How can a small helical protein cover a surface where greasy side chains lie among charged ones? It must bury the former without stranding the latter away from water or a partner. The target here is a putative transcriptional regulator from Rikenellaceae, possibly just one domain of it, and the binder has 73 residues.

Target: MNTKITELTRGEEEIMQILWRLGDAVVNDIIARTDEPHPKYTTVATFLKILENKGFVSHTAEGKSHRYFPLIGREEYARGVMSSMLSSYFDGSLAQLVSFFSRHENISAREMDEILEIMRNAKK

Starting binder: SELEEAYAQLGLIASFFEEELKESAKTNPEIRKLAKYVEKSPPRKRNVIIVAYGAFVGPDGEEELAKAFKLLN

Folding the sequences together gives this model.
């Protein structure tokens, strides 16, 4: 699973996130979902070609244009990213990952304990 | 930078758990409380909290969070 997940660039991930939300889309649909300033048509089309070459998307014909859809699901990609991150940097430990980022965001042990208590009460 | 890339990956992981969080919040008032706390947080902090939620709902999740608490102290 994770051995087949190629790392995506930030621009490629942005396109995939839009496509996962839409299910399928032509280039103009994707552009409409980007933040301003919107990318040029040819820029998005180039990213989609790269993604297709990486095995992340495919297309069907729609008139003279292409309708793109994902081949790799969002959950499958996210699990691969998480697995890679945990095995590479955090000794497979989600607790170590959470602790690391909590320190960088200045989330105190007290604040984290409050969050945990909310979650414990949710189980009751 | 490498840290910025790590945060981008964290955000992707968080987005997976965020869908589960939102669905659970529909029927669980305590999870709804957590969702409101998350929404009030800055984006990066939000993602950390969401991933902590994901850790809690997974196998041995409470034990994993207790370990994280000890590491922060």
């Amino acid at each position: 699973m994770n051995t087949k997940i190629t790392e995506l660039t930030r621009g490629e991930e942005e396109i995939m996130q839009i496509l996962w939300r839409l299910g399928d889309a032509v280039v103009n649909d994707i552009i409409a979902r980007t933040d301003e300033p919107h990318p040029k048509y040819t820029t998005v089309a180039t990213f989609l070609k790269i993604l297709e070459n990486k095995g992340f998307v495919s297309h069907t014909a729609e008139g003279k244009s292409h309708r793109y859809f994902p081949l790799i699901g969002r959950e499958e990609y996210a699990r691969g990213v998480m697995s890679s991150m945990l095995s590479s940097y955090f000794d497979g430990s989600l607790a170590q990952l959470v602790s690391f980022f909590s320190r960088h965001e200045n989330i105190s042990a007290r604040e984290m304990d409050e969050i945990l208590e909310i979650m414990r009460n949710a189980k009751k | 930078s490498e840290l910025e890339e790590a945060y981008a990956q964290l955000g992707l992981i968080a987005s997976f758990f965020e869908e589960e969080l939102k669905e659970s919040a529909k029927t669980n008032p305590e999870i709804r409380k957590l969702a409101k706390y998350v929404e009030k947080s800055p984006p990066r902090k939000r993602n950390v909290i969401i991933v902590a939620y994901g850790a809690f709902v997974g196998p041995d999740g409470e034990e994993e969070l207790a370990k994280a608490f000890k590491l922060l102290n």

Every structure and binding effect below is a model's plausible guess, not a measurement. Mutations are always in the binder, and the partners they contact belong to the target.

## Design 1: Two hydroxyls

Problem: Binder F16 grazes target R74, E75, A78 and R79, while F69 rests on D113. What does F16Y+F69Y do?

Solution: Predicted affinity is about unchanged. Y16 stays peripheral and Y69 adds A109, but neither hydroxyl finds a hydrogen bond.

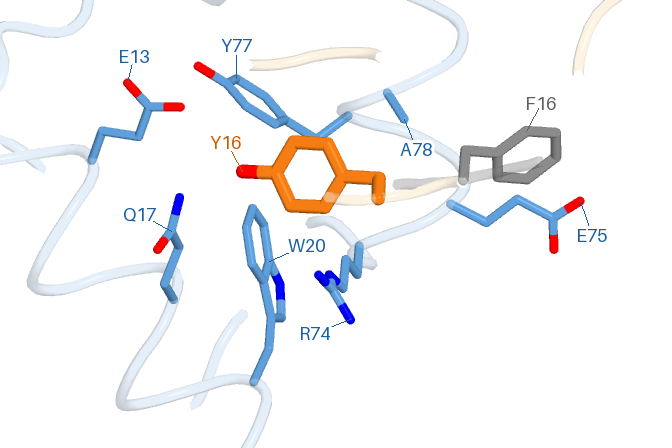
F16Y near target R74 and A78, with old side chains gray, new ones orange and target residues blue in all close-ups. Here and below, any dashes link polar atoms that lie close in one sampled model; some don't hold up in repeat predictions, and the text doesn't count them.

## Design 2: Acid to amide

Problem: Binder E64 hydrogen-bonds to the backbone of target A95. How does E64N fare?

Solution: It ties with the start by the score. N64 trades that bond for contact with L94, suggesting the bond is dispensable.

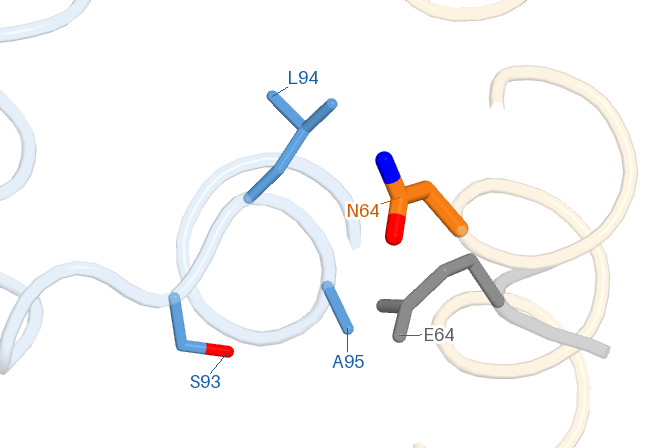
E64N beside target L94 and A95.

## Design 3: A larger side chain in helix 3

Problem: Binder A52 scarcely reaches target V98 and M119. What follows from A52L?

Solution: It is expected to enhance affinity and becomes the current lead. L52 meets M112, probably filling hydrophobic space that alanine leaves empty.

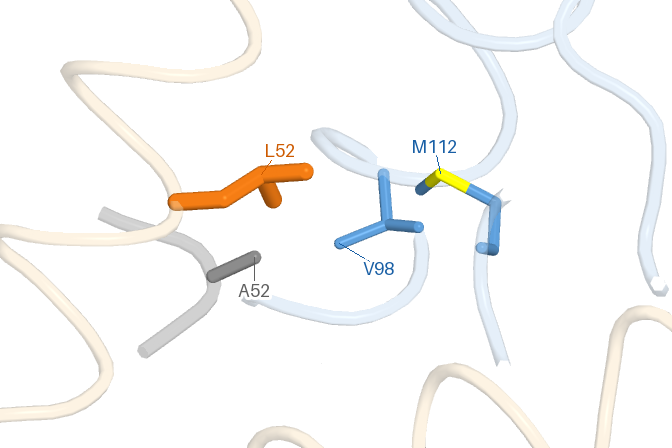
A52L with target V98 and M112.

## Design 4: Exchanging rings and charges

Problem: Binder Y37 hydrogen-bonds to target E111 and touches I115; E62 forms salt bridges with R120 and K123. What about Y37K+E62W?

Solution: The pair is predicted to diminish binding. K37 pairs with E111 and E114, but W62 merely leans on R120. Losing the acid's salt bridges may outweigh the gain, though neither mutation is isolated.

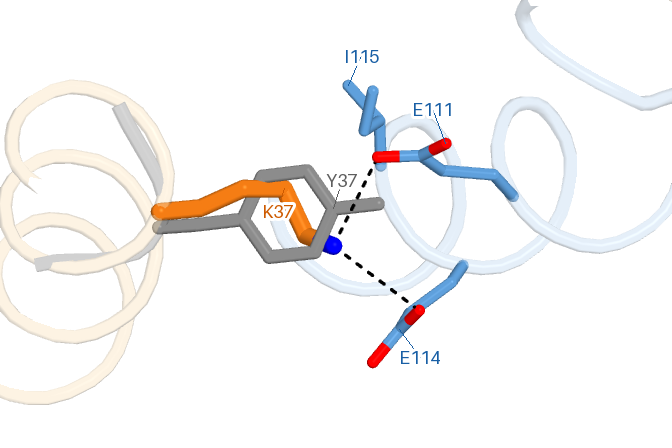
Y37K near target E111, E114 and I115.

## Design 5: Reshaping helix 3

Problem: Binder E30 touches target N121 and A122, V51 skims M82, A55 meets L94, and F56 spans L116, M119, R120 and K123. How does E30Q+V51S+A55G+F56I compare?

Solution: It is far less likely to bind, by the model. Q30 and S51 keep similar contacts, but G55 loses L94 and I56 loses L116 and R120. Thinner hydrophobic packing is a plausible cause, and glycine may also loosen the helix.

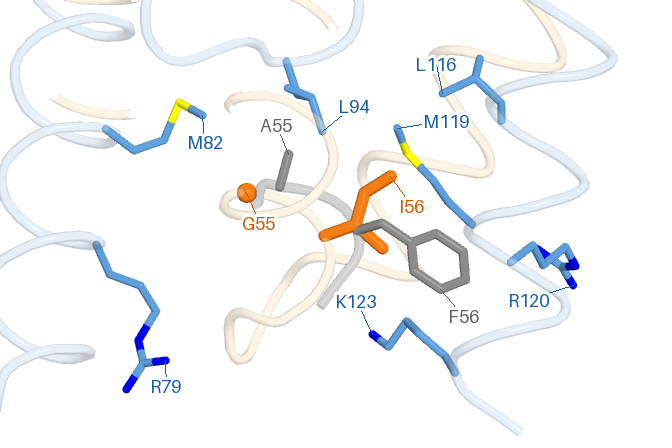
F56I and A55G with target L94, L116, M119 and R120.

## Design 6: The last residue

Problem: Binder N73 only brushes target A109. Does N73T matter?

Solution: Predicted binding holds steady. T73 is just as peripheral.

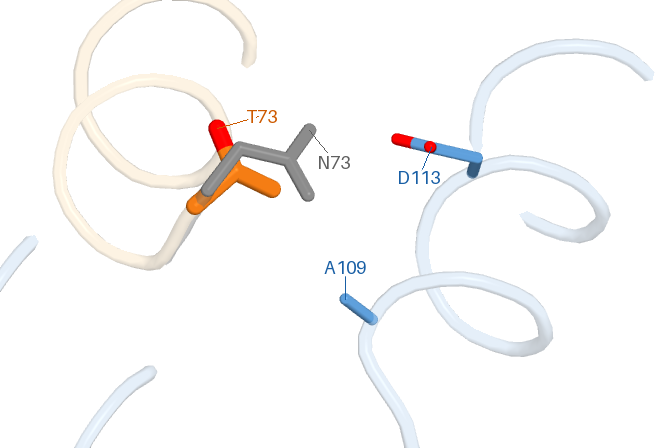
N73T near target A109 and D113.

## Design 7: One hydroxyl

Problem: In the current lead, F69 nestles against target V98, M112 and L116. What does F69Y do alone?

Solution: It is expected to reduce affinity. Y69 keeps M112 but exchanges V98 and L116 for A109 and D113. The hydroxyl seems ill suited to this greasy patch, which F69 does not occupy in the starting binder, perhaps explaining the tie in design 1.

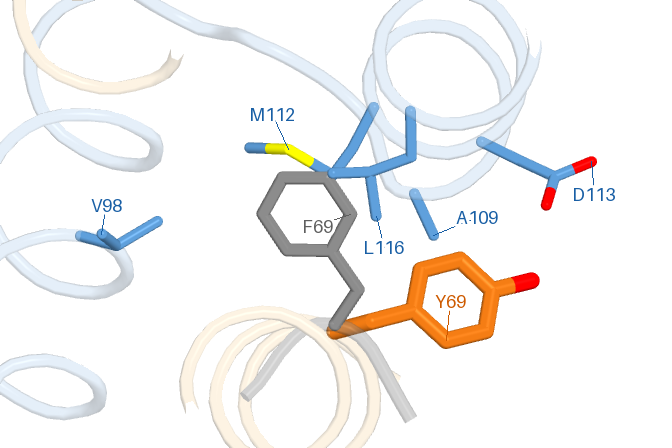
F69Y among target V98, A109, M112, D113 and L116.

## Design 8: A ring in a loop

Problem: Binder G58 makes marginal contact with target R79. What happens with G58Y?

Solution: The design is inferior by the score. Y58 reaches E75 and R79, so its contacts do not explain the drop. The loop may need glycine's flexibility.

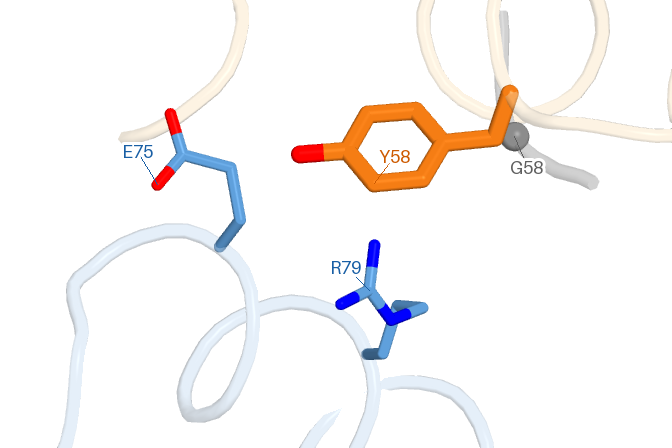
G58Y beside target E75 and R79.

## Design 9: Moving a ring along helix 1

Problem: Binder L12 touches target V81, and F16 now lies against W20, R74, Y77 and A78. How does L12F+F16D fare?

Solution: It is predicted to diminish binding. F12 shifts to E13. D16 hydrogen-bonds to Q17 but gives up W20 and Y77 and sits near the like-charged E13. Lost packing and repulsion may both contribute.

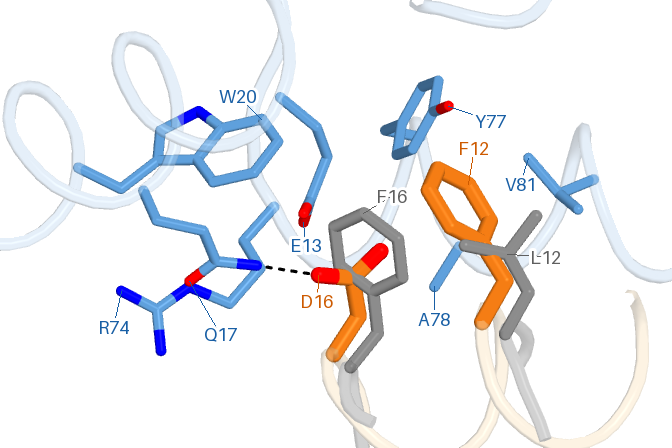
F16D and L12F near target E13, Q17, W20, Y77 and V81.

## Design 10: Leucine to valine

Problem: Binder L52 contacts target M112. What is the effect of L52V?

Solution: Expected affinity stays about level, and the current lead keeps leucine. V52 touches both V98 and M112, so either branched side chain apparently fills space that alanine cannot.

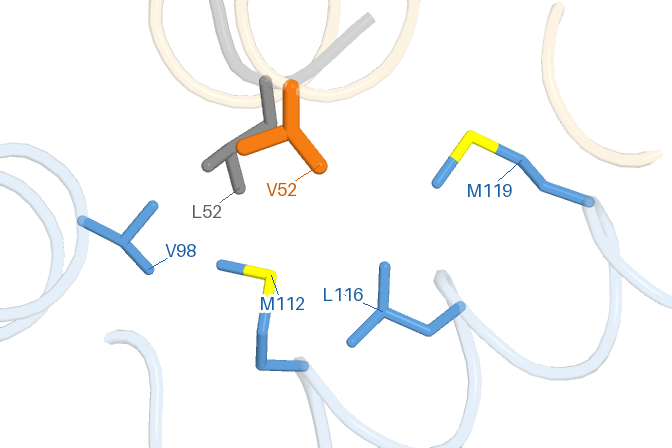
L52V with target V98 and M112.

## Design 11: Charges and bulk

Problem: Binder Q9 meets target M85 and L10 meets F101, while E2 grazes Y89 and V57 grazes R79. What about E2R+Q9E+L10Y+V57I?

Solution: This design is less likely to bind, by the model. R2 gains Y89 and a hydrogen bond to the S88 backbone, Y10 adds M85, and E9 and I57 keep their partners. These contacts reveal no clear cause, though an acid at 9 may sit poorly near target E7.

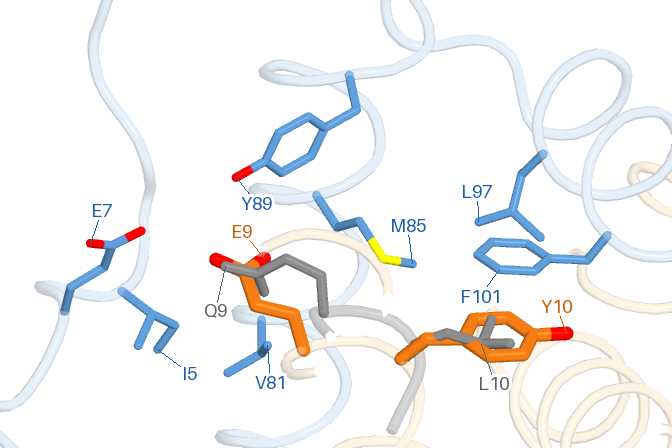
Q9E and L10Y near target E7, M85 and F101.

## Design 12: Nonpolar contacts in helix 1

Problem: Binder L3 lies against target F100 and H104, and L10 against F101. What does L3Y+L10M do?

Solution: The score calls it roughly even. Y3 loses H104 while M10 adds M85, changes that may offset each other.

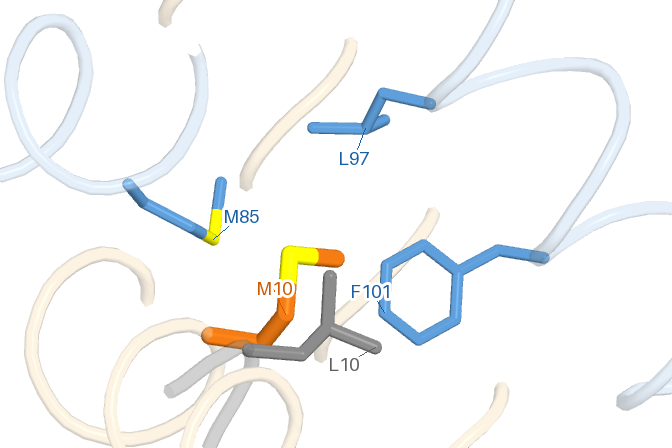
L10M with target M85 and F101.

## Design 13: Aspartates in helix 1

Problem: Binder F16 covers the patch around target W20, E19 pairs with R21 and R74, E30 touches N121 and A122, and L72 touches V98 and S99. How does F16D+E19D+E30M+L72V compare?

Solution: The set is expected to reduce affinity. D16 again loses W20 and approaches E13, and the shorter D19 loses R21. M30 adds I118, while V72 keeps its partners. F16D is suspect, being shared with design 9, but is never tested alone.

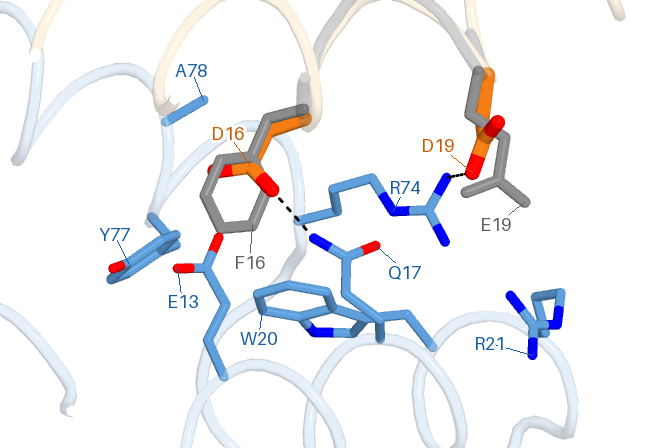
F16D and E19D near target E13, W20, R21 and R74.

## Design 14: Small polar residues

Problem: Binder E5 rests on target Y89, and L10 on F101. What follows from E5D+L10N?

Solution: The model finds binding about equally likely. Both contacts persist, so position 10 apparently need not be hydrophobic.

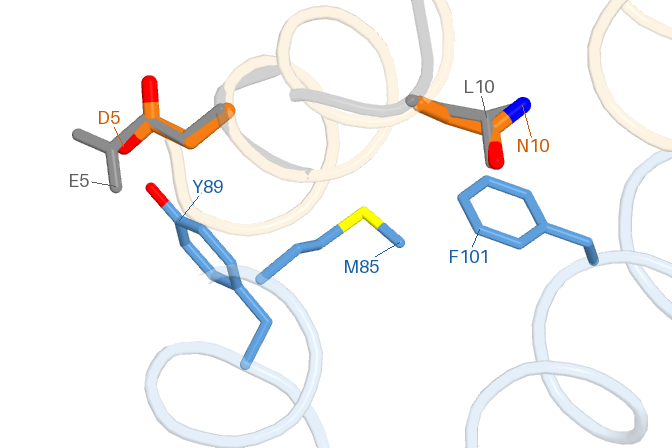
L10N and E5D with target F101 and Y89.

## Design 15: Two nonpolar replacements

Problem: Binder E5 touches target Y89, and N28 hydrogen-bonds to the A122 backbone. What about E5I+N28M?

Solution: Predicted binding is essentially unaffected. I5 keeps Y89 and M28 loses the bond, which therefore seems to contribute little.

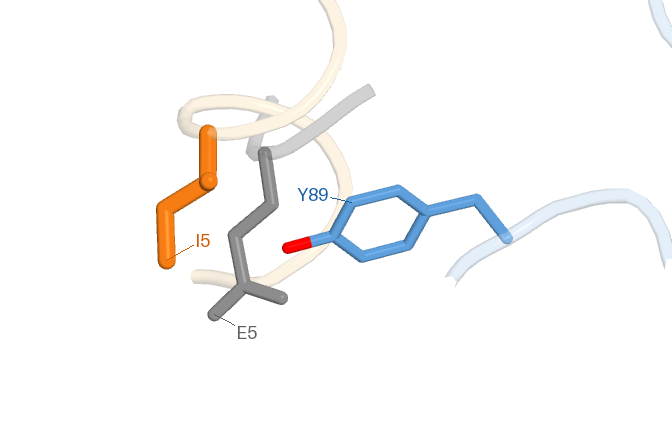
E5I beside target Y89.

## Design 16: Replacing two rings

Problem: Binder F16 contacts target W20, R74, Y77 and A78, and Y37 contacts E111 and I115. How does F16L+Y37K fare?

Solution: The pair is predicted to boost binding and becomes the current lead. L16 preserves the packing, while K37 keeps I115 and forms salt bridges with E111 and E114. Lysine plausibly suits this site, laying its carbon chain on isoleucine and its charge between acids. Credit is shared, but the result points to E62W as the liability in design 4.

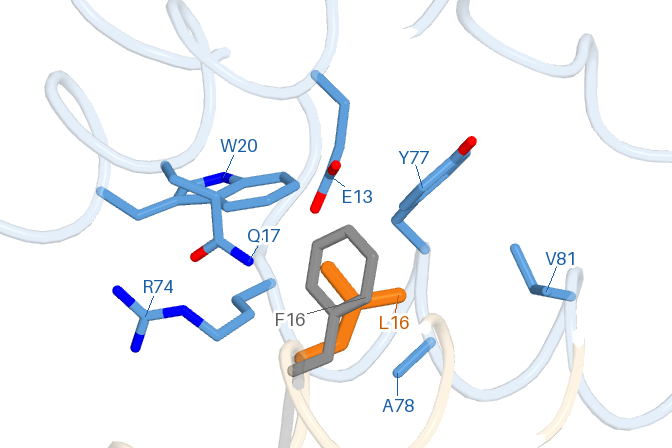
F16L among target W20, R74, Y77 and A78.

## Design 17: Lysines in helix 1

Problem: Binder E2 skims target Y89, Q9 touches M85, L12 touches E13 and V81, and I13 covers V81, M82 and M85. What does E2L+Q9K+L12K+I13V do?

Solution: It is superior by the score, and all four mutations enter the current lead. K9 and K12 both form salt bridges with target E7, and hydrogen-bond to S84 and the L8 backbone, respectively. L2 settles on Y89, and V13 retains isoleucine's partners. Charge pairing added to intact packing probably helps, though no mutation is isolated.

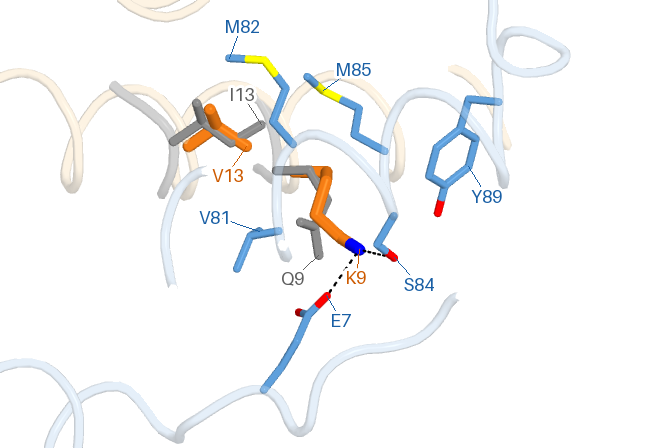
Q9K and I13V near target E7, V81, M82, S84 and M85.

## Design 18: Redistributing bulk

Problem: Binder A6 meets target Y89, Y7 contacts F101 and E105, K12 pairs with E7, and V13 covers V81, M82 and M85. What about A6L+Y7H+K12M+V13N?

Solution: The combination is expected to reduce affinity. L6 adds F90, F100 and F101, and H7 keeps tyrosine's partners. However, M12 has no stable contact, and N13 loses M85 while bonding to the A78 backbone. The missing salt bridge and a polar group amid hydrophobic neighbors may outweigh the gains.

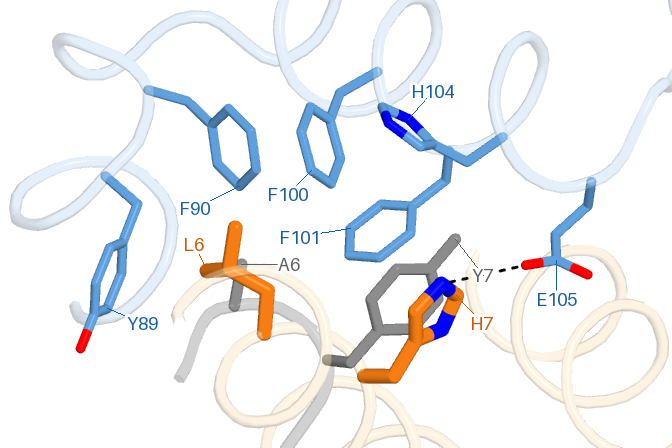
A6L and Y7H near target Y89, F90, F100, F101 and E105.

## Design 19: Two added rings

Problem: Binder K12 engages target E7, L8 and V81, while G58 lies near R79. How does K12F+G58Y compare?

Solution: It is less likely to bind, by the model. F12 touches E13, Y77 and V81 but forfeits the polar bonds, and Y58 leans on R79. G58Y is unfavorable even alone, so the cost of K12F is uncertain.

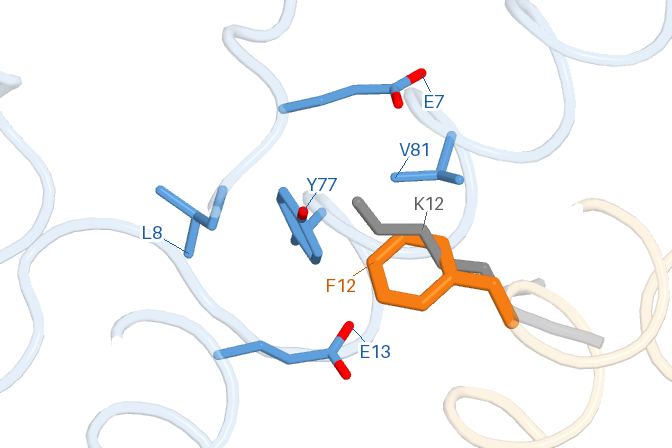
K12F near target E7, L8, E13, Y77 and V81.

## What this target wants

Design 17 is the best overall, far superior to the start by the score, with a confidently predicted interface. It carries E2L+Q9K+L12K+I13V+F16L+Y37K+A52L.

Final binder: SLLEEAYAKLGKVASLFEEELKESAKTNPEIRKLAKKVEKSPPRKRNVIIVLYGAFVGPDGEEELAKAFKLLN

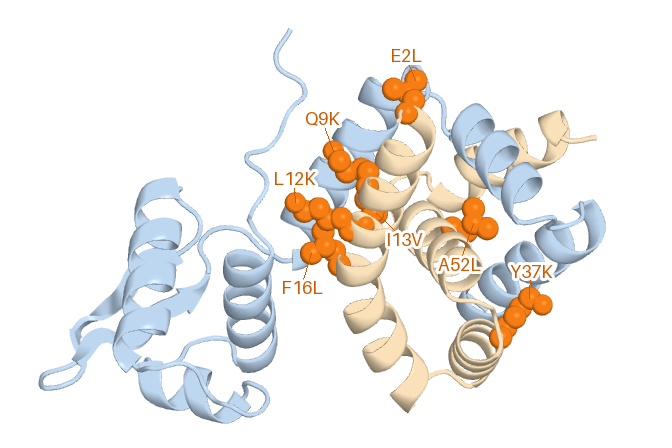
The final complex, with the target pale blue, the binder pale orange and side chains that differ from the start as orange spheres.

The predictions favor a hydrophobic center: leucine or valine at binder position 52 against target M112, and phenylalanine at 69 against V98, M112 and L116. Evidence from combined mutations also supports keeping A55 and F56 against target L94 and the L116 patch, with nonpolar residues at 13 by M82 and at 16 by W20 and Y77.

Around that center, the predictions favor complementary charges, again judged from combinations: lysines at binder 9 and 12 for target E7, lysine at 37 for E111 and E114, and glutamate at 62 for R120 and K123. Binder positions 5, 10, 28, 64 and 73 appear tolerant.

The model disfavors tyrosine at 58 or in the greasy site at 69. Less certainly, it argues against aspartate at 16, smaller residues at 55 and 56, and trading salt bridges for bulk.